Mutations at the interface between a nanobody and an Ig-like domain

The starting design was a nanobody set against an Ig-like domain-containing protein from Araneoidea, which it met mainly through CDR2 and CDR3. All structures and binding changes described here were computed, and none was measured. Residues are numbered sequentially along each chain.

Target sequence: MRRNVPQLVLRLGSKLRHFRIQEGNDVYMECDIRANPWVTEIGWMFEGRELHTNVSAGLIISNQSLVLQRVQRTNRGHYTCSASNTEGMGESKPLYLSIQCKYIFVPISASVLHPLIF

Starting nanobody: QVQLQESGGGLVQAGGSLRLTCALSERISKYYAGGWFRQPPGKEREFVASLGRFTGNTHYTDSVKGRFTISRDNAENTLYLQMNSLKTEDTAVYYCAALKDYLLTSPSDVDYWGQGTQVTVSS

In CDR2, R53, F54 and T55 made backbone hydrogen bonds to target E41, and F54 lay across target E41, I42, G43, S82, A83 and M89. Binder R53 also formed a salt bridge with target E50, which received a hydrogen bond from framework N74. CDR3 residues K100 to L104 covered target T40, E41 and N85 to G88, while Y31 of CDR1 rested against target M89. Each candidate carried mutations in the nanobody and was compared with its parent, the best design up to that point.

The predicted result of R53F/D101S was much poorer binding. Phenylalanine could not reproduce the R53 salt bridge to target E50, and serine offered less reach than D101, which had hydrogen-bonded to target T40. The candidate could not be placed reliably, so neither explanation could be checked.

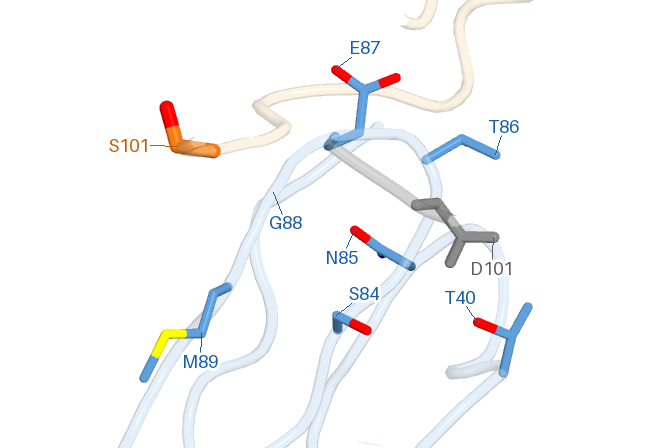
D101S overlaid on the parent's pose near target T40, S84, N85 and T86, with the old side chain gray, the new one orange and target residues blue. In every panel, a dashed line is a polar contact in that particular model; a bond that most other predictions lack is treated as absent in the text.

With R53E/F54G in place, the binder was predicted to fall far short of the parent. No dependable pose emerged. A negative charge now replaced the partner of target E50, and glycine removed the ring that had covered the target strands; either could have been damaging.

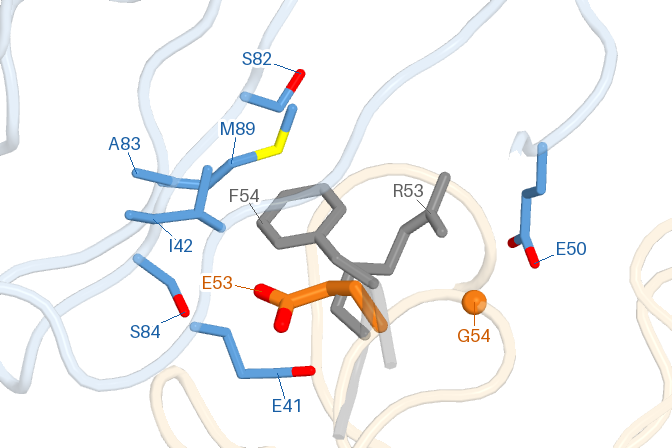
R53E/F54G overlaid on the parent's pose near target E41, E50, S82 and M89.

Computationally, the binder carrying G52S/F54L bound far less favorably than the parent. Its position on the target was uncertain. Serine added bulk where G52 had only grazed target E41, and leucine reduced the neighboring hydrophobic side chain, but their effects could not be separated.

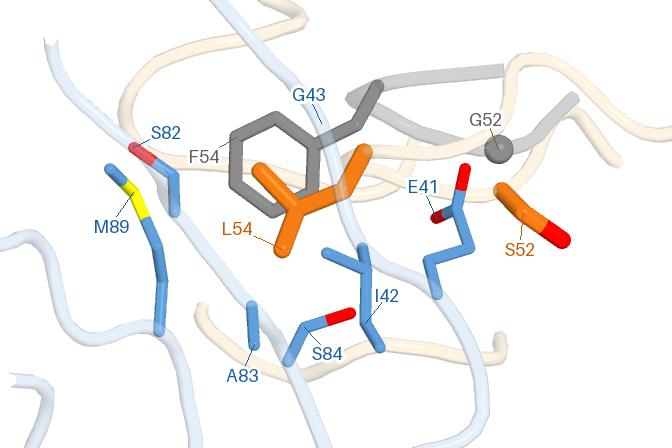
G52S/F54L overlaid on the parent's pose near target E41, I42, S82 and M89.

For F54N/T55H, the prediction was a large loss of binding. The complex was not convincingly modelled. A polar amide probably suited the surface around target A83 and M89 poorly, and histidine may not have fitted where T55 had bonded to target E41.

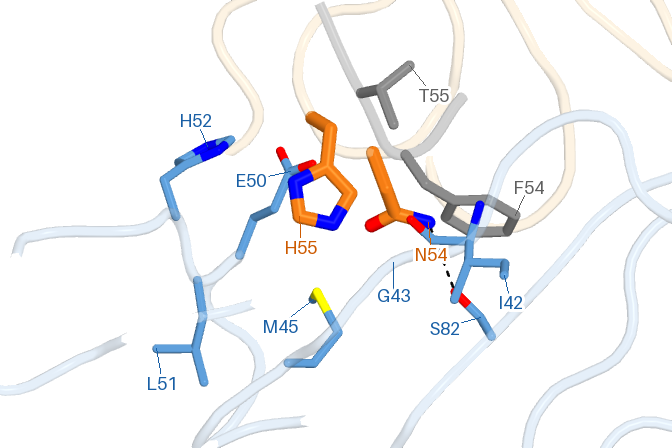
F54N/T55H shown with target I42, G43, E50 and S82.

Once K30R/D101N was introduced, the binder was expected to outbind the parent. In CDR1, K30 had only brushed target M89, whereas R30 formed a salt bridge with target E91. N101 kept the hydrogen bond to target T40 and added one to S84. Unlike aspartate, asparagine can donate hydrogen bonds and brings no negative charge to this acidic site. Either mutation could have helped, and both were carried forward.

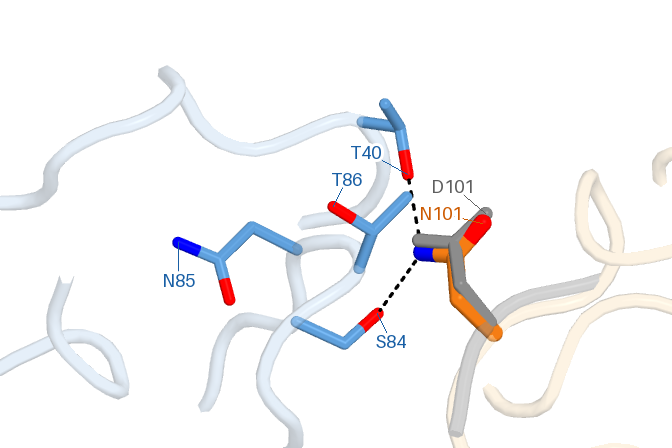
D101N shown with target T40, S84, N85 and T86.

In the calculations, the F54L/N57S candidate compared favorably with its parent in binding. L54 retained the backbone bond to target E41 and contact with S82, A83 and M89, although it no longer reached I42 or G43. Position 57 shifted from slight contact with target T40 to slight contact with E41. These contacts did not explain the gain. Leucine was evidently acceptable here, casting suspicion on G52S in the earlier pairing, though the parent had since changed. This candidate became the parent.

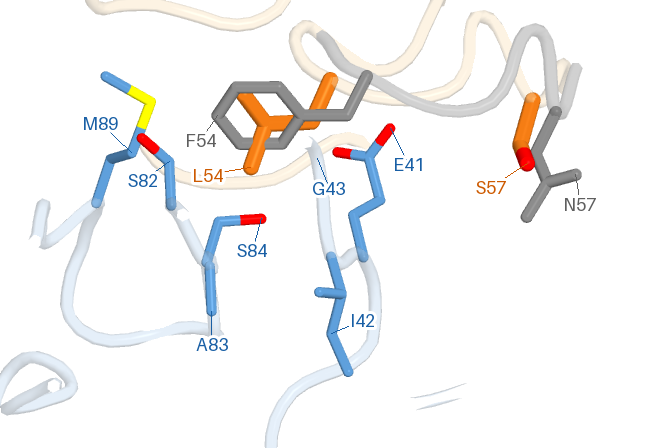
F54L/N57S shown with target E41, S82, A83 and M89.

The computed consequence of G52E/T55R was much weaker binding. No trustworthy arrangement was found. Glutamate at position 52 would have put bulk and like charge beside target E41, while arginine replaced the compact T55 and may have disturbed its hydrogen bonds.

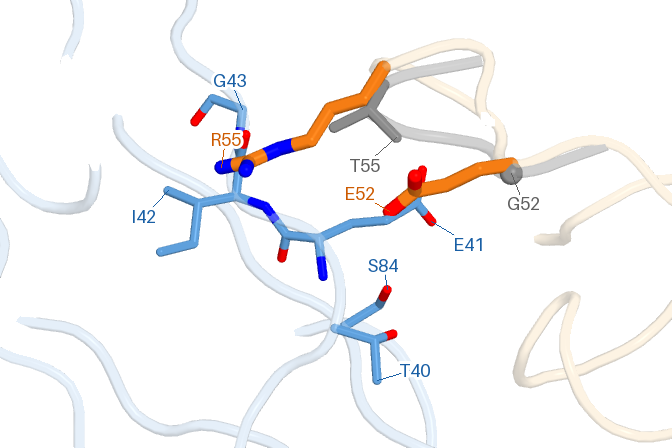
G52E/T55R overlaid on the parent's pose near target T40, E41 and I42.

Bearing R53K/L54Y, the binder was predicted to underperform the parent by a wide margin. Yet K53 kept the salt bridge to target E50, both residues kept their backbone bonds to E41, and Y54 additionally touched G43. The contacts left the loss unexplained.

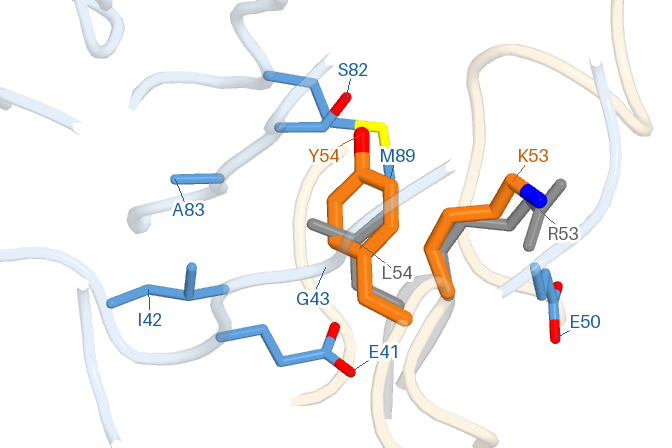
R53K/L54Y shown with target E41, G43, E50 and M89.

As modelled, the binder carrying G52N/Y102T bound much less favorably than the parent. Its pose remained unresolved. Both positions had bordered target E41, so asparagine may have crowded one spot while threonine withdrew the aromatic surface of Y102 from the other.

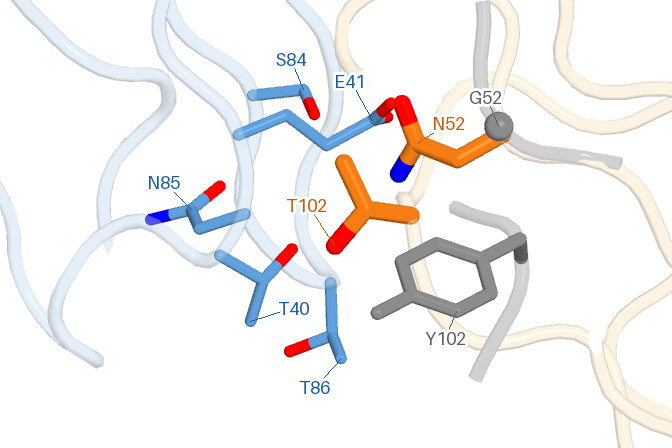
G52N/Y102T overlaid on the parent's pose near target T40, E41 and S84.

The predicted outcome of T55S/N101H was poorer binding. S55 preserved the threonine's interactions with target E41. In the parent, N101 hydrogen-bonded to target T40, S84 and the backbone of N85, but H101 kept only the T40 bond. Binder L103 also lost contact with T40, although L54 gained target I42 and G43. The missing hydrogen bonds were the likelier cause.

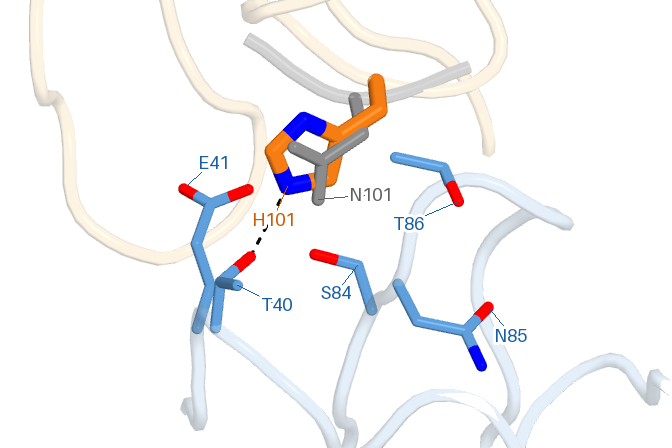
N101H shown with target T40, S84, N85 and T86.

With L54R/N101M, the binder was expected to trail the parent badly. It could not be positioned with any assurance. Arginine brought charge to the partly hydrophobic patch around target M89, and methionine lacked the amide that had engaged target T40, S84 and N85.

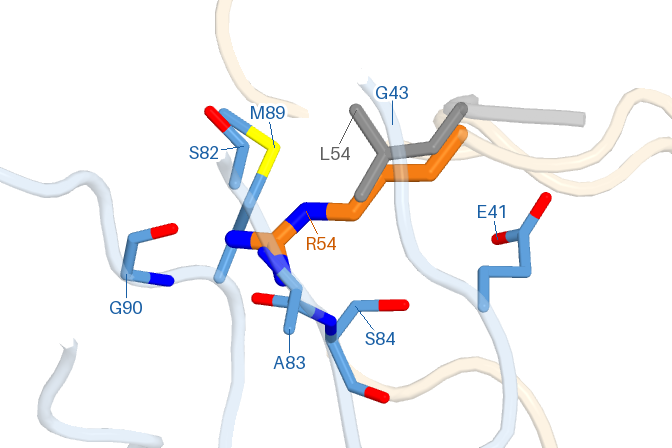
L54R overlaid on the parent's pose near target E41, S82, A83 and M89.

Computationally, N101A/Y102F bound far less well than the parent. F102 still lay against target E41, as tyrosine had, but A101 lost the asparagine's hydrogen bonds and touched only target T86. This pointed toward position 101, although the lost tyrosine hydroxyl could also have mattered.

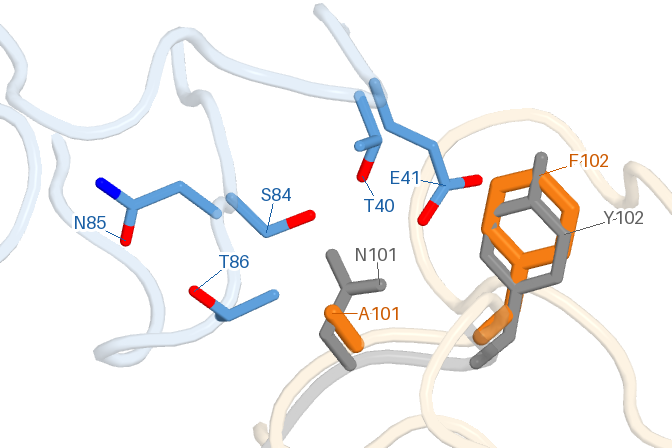
N101A/Y102F shown with target T40, E41, S84 and T86.

For Y31L/K100D, predicted binding fell sharply. No reliable complex was obtained. Y31 had covered target M89, and K100 had lain along target E87 and G88, where aspartate would probably have been repelled by the glutamate.

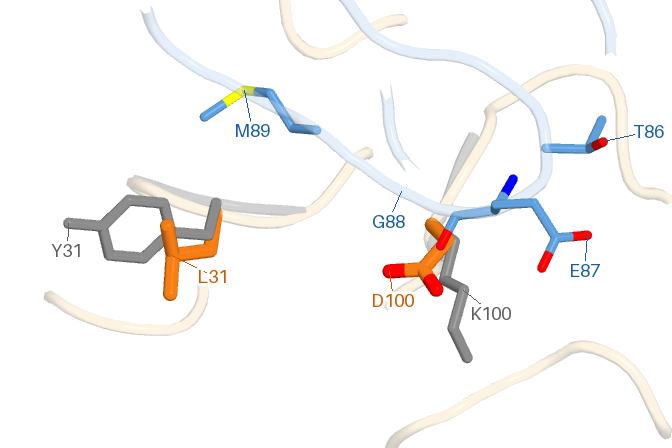
Y31L/K100D overlaid on the parent's pose near target E87, G88 and M89.

With K100R/L103F present, the binder was predicted to perform far below the parent. The pose was doubtful even though charge and hydrophobicity were conserved. The larger side chains may have fitted poorly against target E87 and T40, respectively.

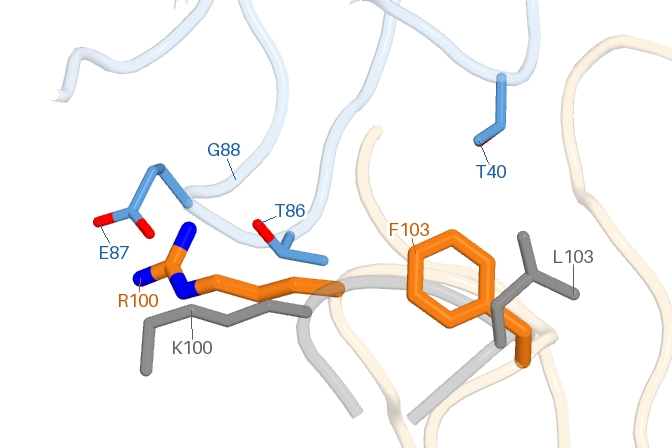
K100R/L103F shown with target T40, T86, E87 and G88.

In the model, the binder carrying Y31A/N101L bound much less favorably than the parent. A31 scarcely reached target M89, and L101 touched target T40, N85 and T86 without hydrogen bonding. Binder R53 also lost its backbone bond to target E41, and L103 its contact with T40. Leucine resembles asparagine in size, suggesting that filling this space was insufficient, though Y31A may have shared responsibility.

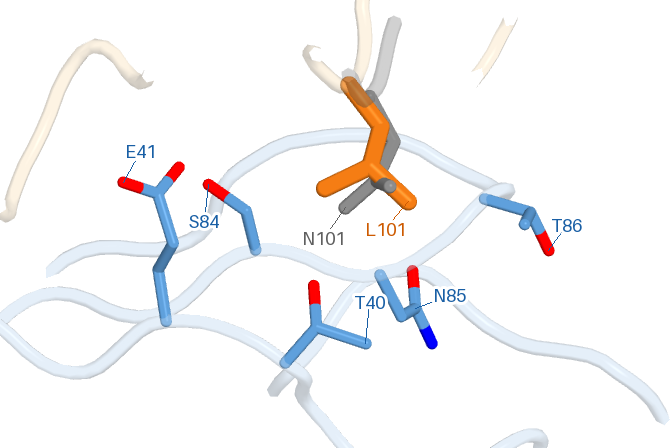
N101L shown with target T40, S84, N85 and T86.

The computed effect of L54V/L103S was a steep decline in binding. No pose was well supported. Both mutations shortened leucines, plausibly reducing coverage of target A83 and M89 by CDR2 and of target T40 by CDR3.

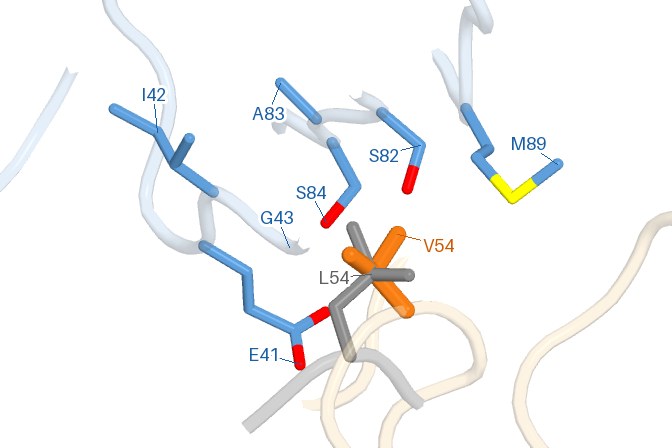
L54V shown with target E41, S82, A83 and M89.

With Y31M/T55E in place, the binder was predicted roughly to match the parent. M31 made only marginal contact with target M89. E55 kept the backbone bond to target E41 but exchanged the other hydrogen bond for one to the backbone of target I42. Binder G56 and S57 gained hydrogen bonds to E41, perhaps offsetting the losses. The parent was retained.

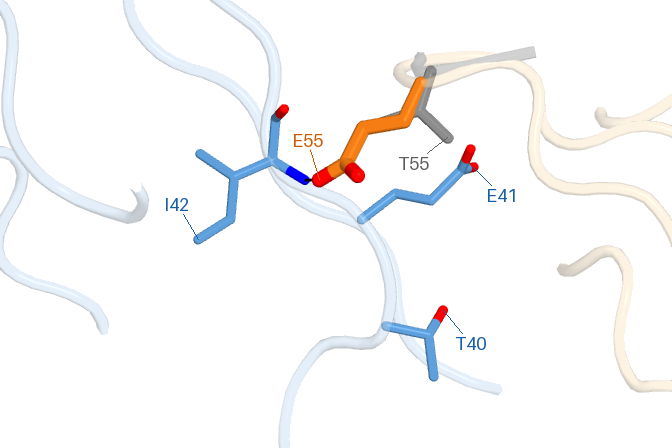
T55E shown with target T40, E41 and I42.

The best design overall therefore carried K30R/F54L/N57S/D101N. Its predicted binding was far better than that of the starting design, and its interface was modelled with moderate confidence. The salt bridge from R30 to target E91 was not among its final contacts.

Final nanobody: QVQLQESGGGLVQAGGSLRLTCALSERISRYYAGGWFRQPPGKEREFVASLGRLTGSTHYTDSVKGRFTISRDNAENTLYLQMNSLKTEDTAVYYCAALKNYLLTSPSDVDYWGQGTQVTVSS

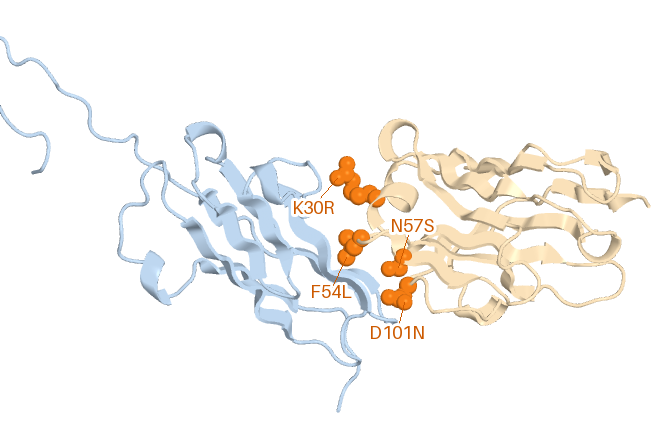
The final complex, with the target pale blue, the binder pale orange and side chains differing from the start as orange spheres.

Because mutations came in pairs, preferences at single positions remain inferences. The predictions favored a CDR2 that held target E41 through backbone bonds from positions 53 to 55, with arginine at 53 facing target E50 and leucine at 54 covering target S82, A83 and M89. Phenylalanine also fitted at 54, and position 55 could accommodate glutamate as well as threonine. In CDR3, they favored asparagine at 101, a small neutral side chain able to hydrogen-bond to target T40, S84 and N85, flanked by K100 along target E87, Y102 against E41, L103 against T40 and L104 against T86. Predicted binding fell in every candidate that gave position 52 a side chain, replaced R53, K100 or L103, made position 54 smaller than leucine or more polar, or put a nonpolar residue at 101, so these were the changes to avoid.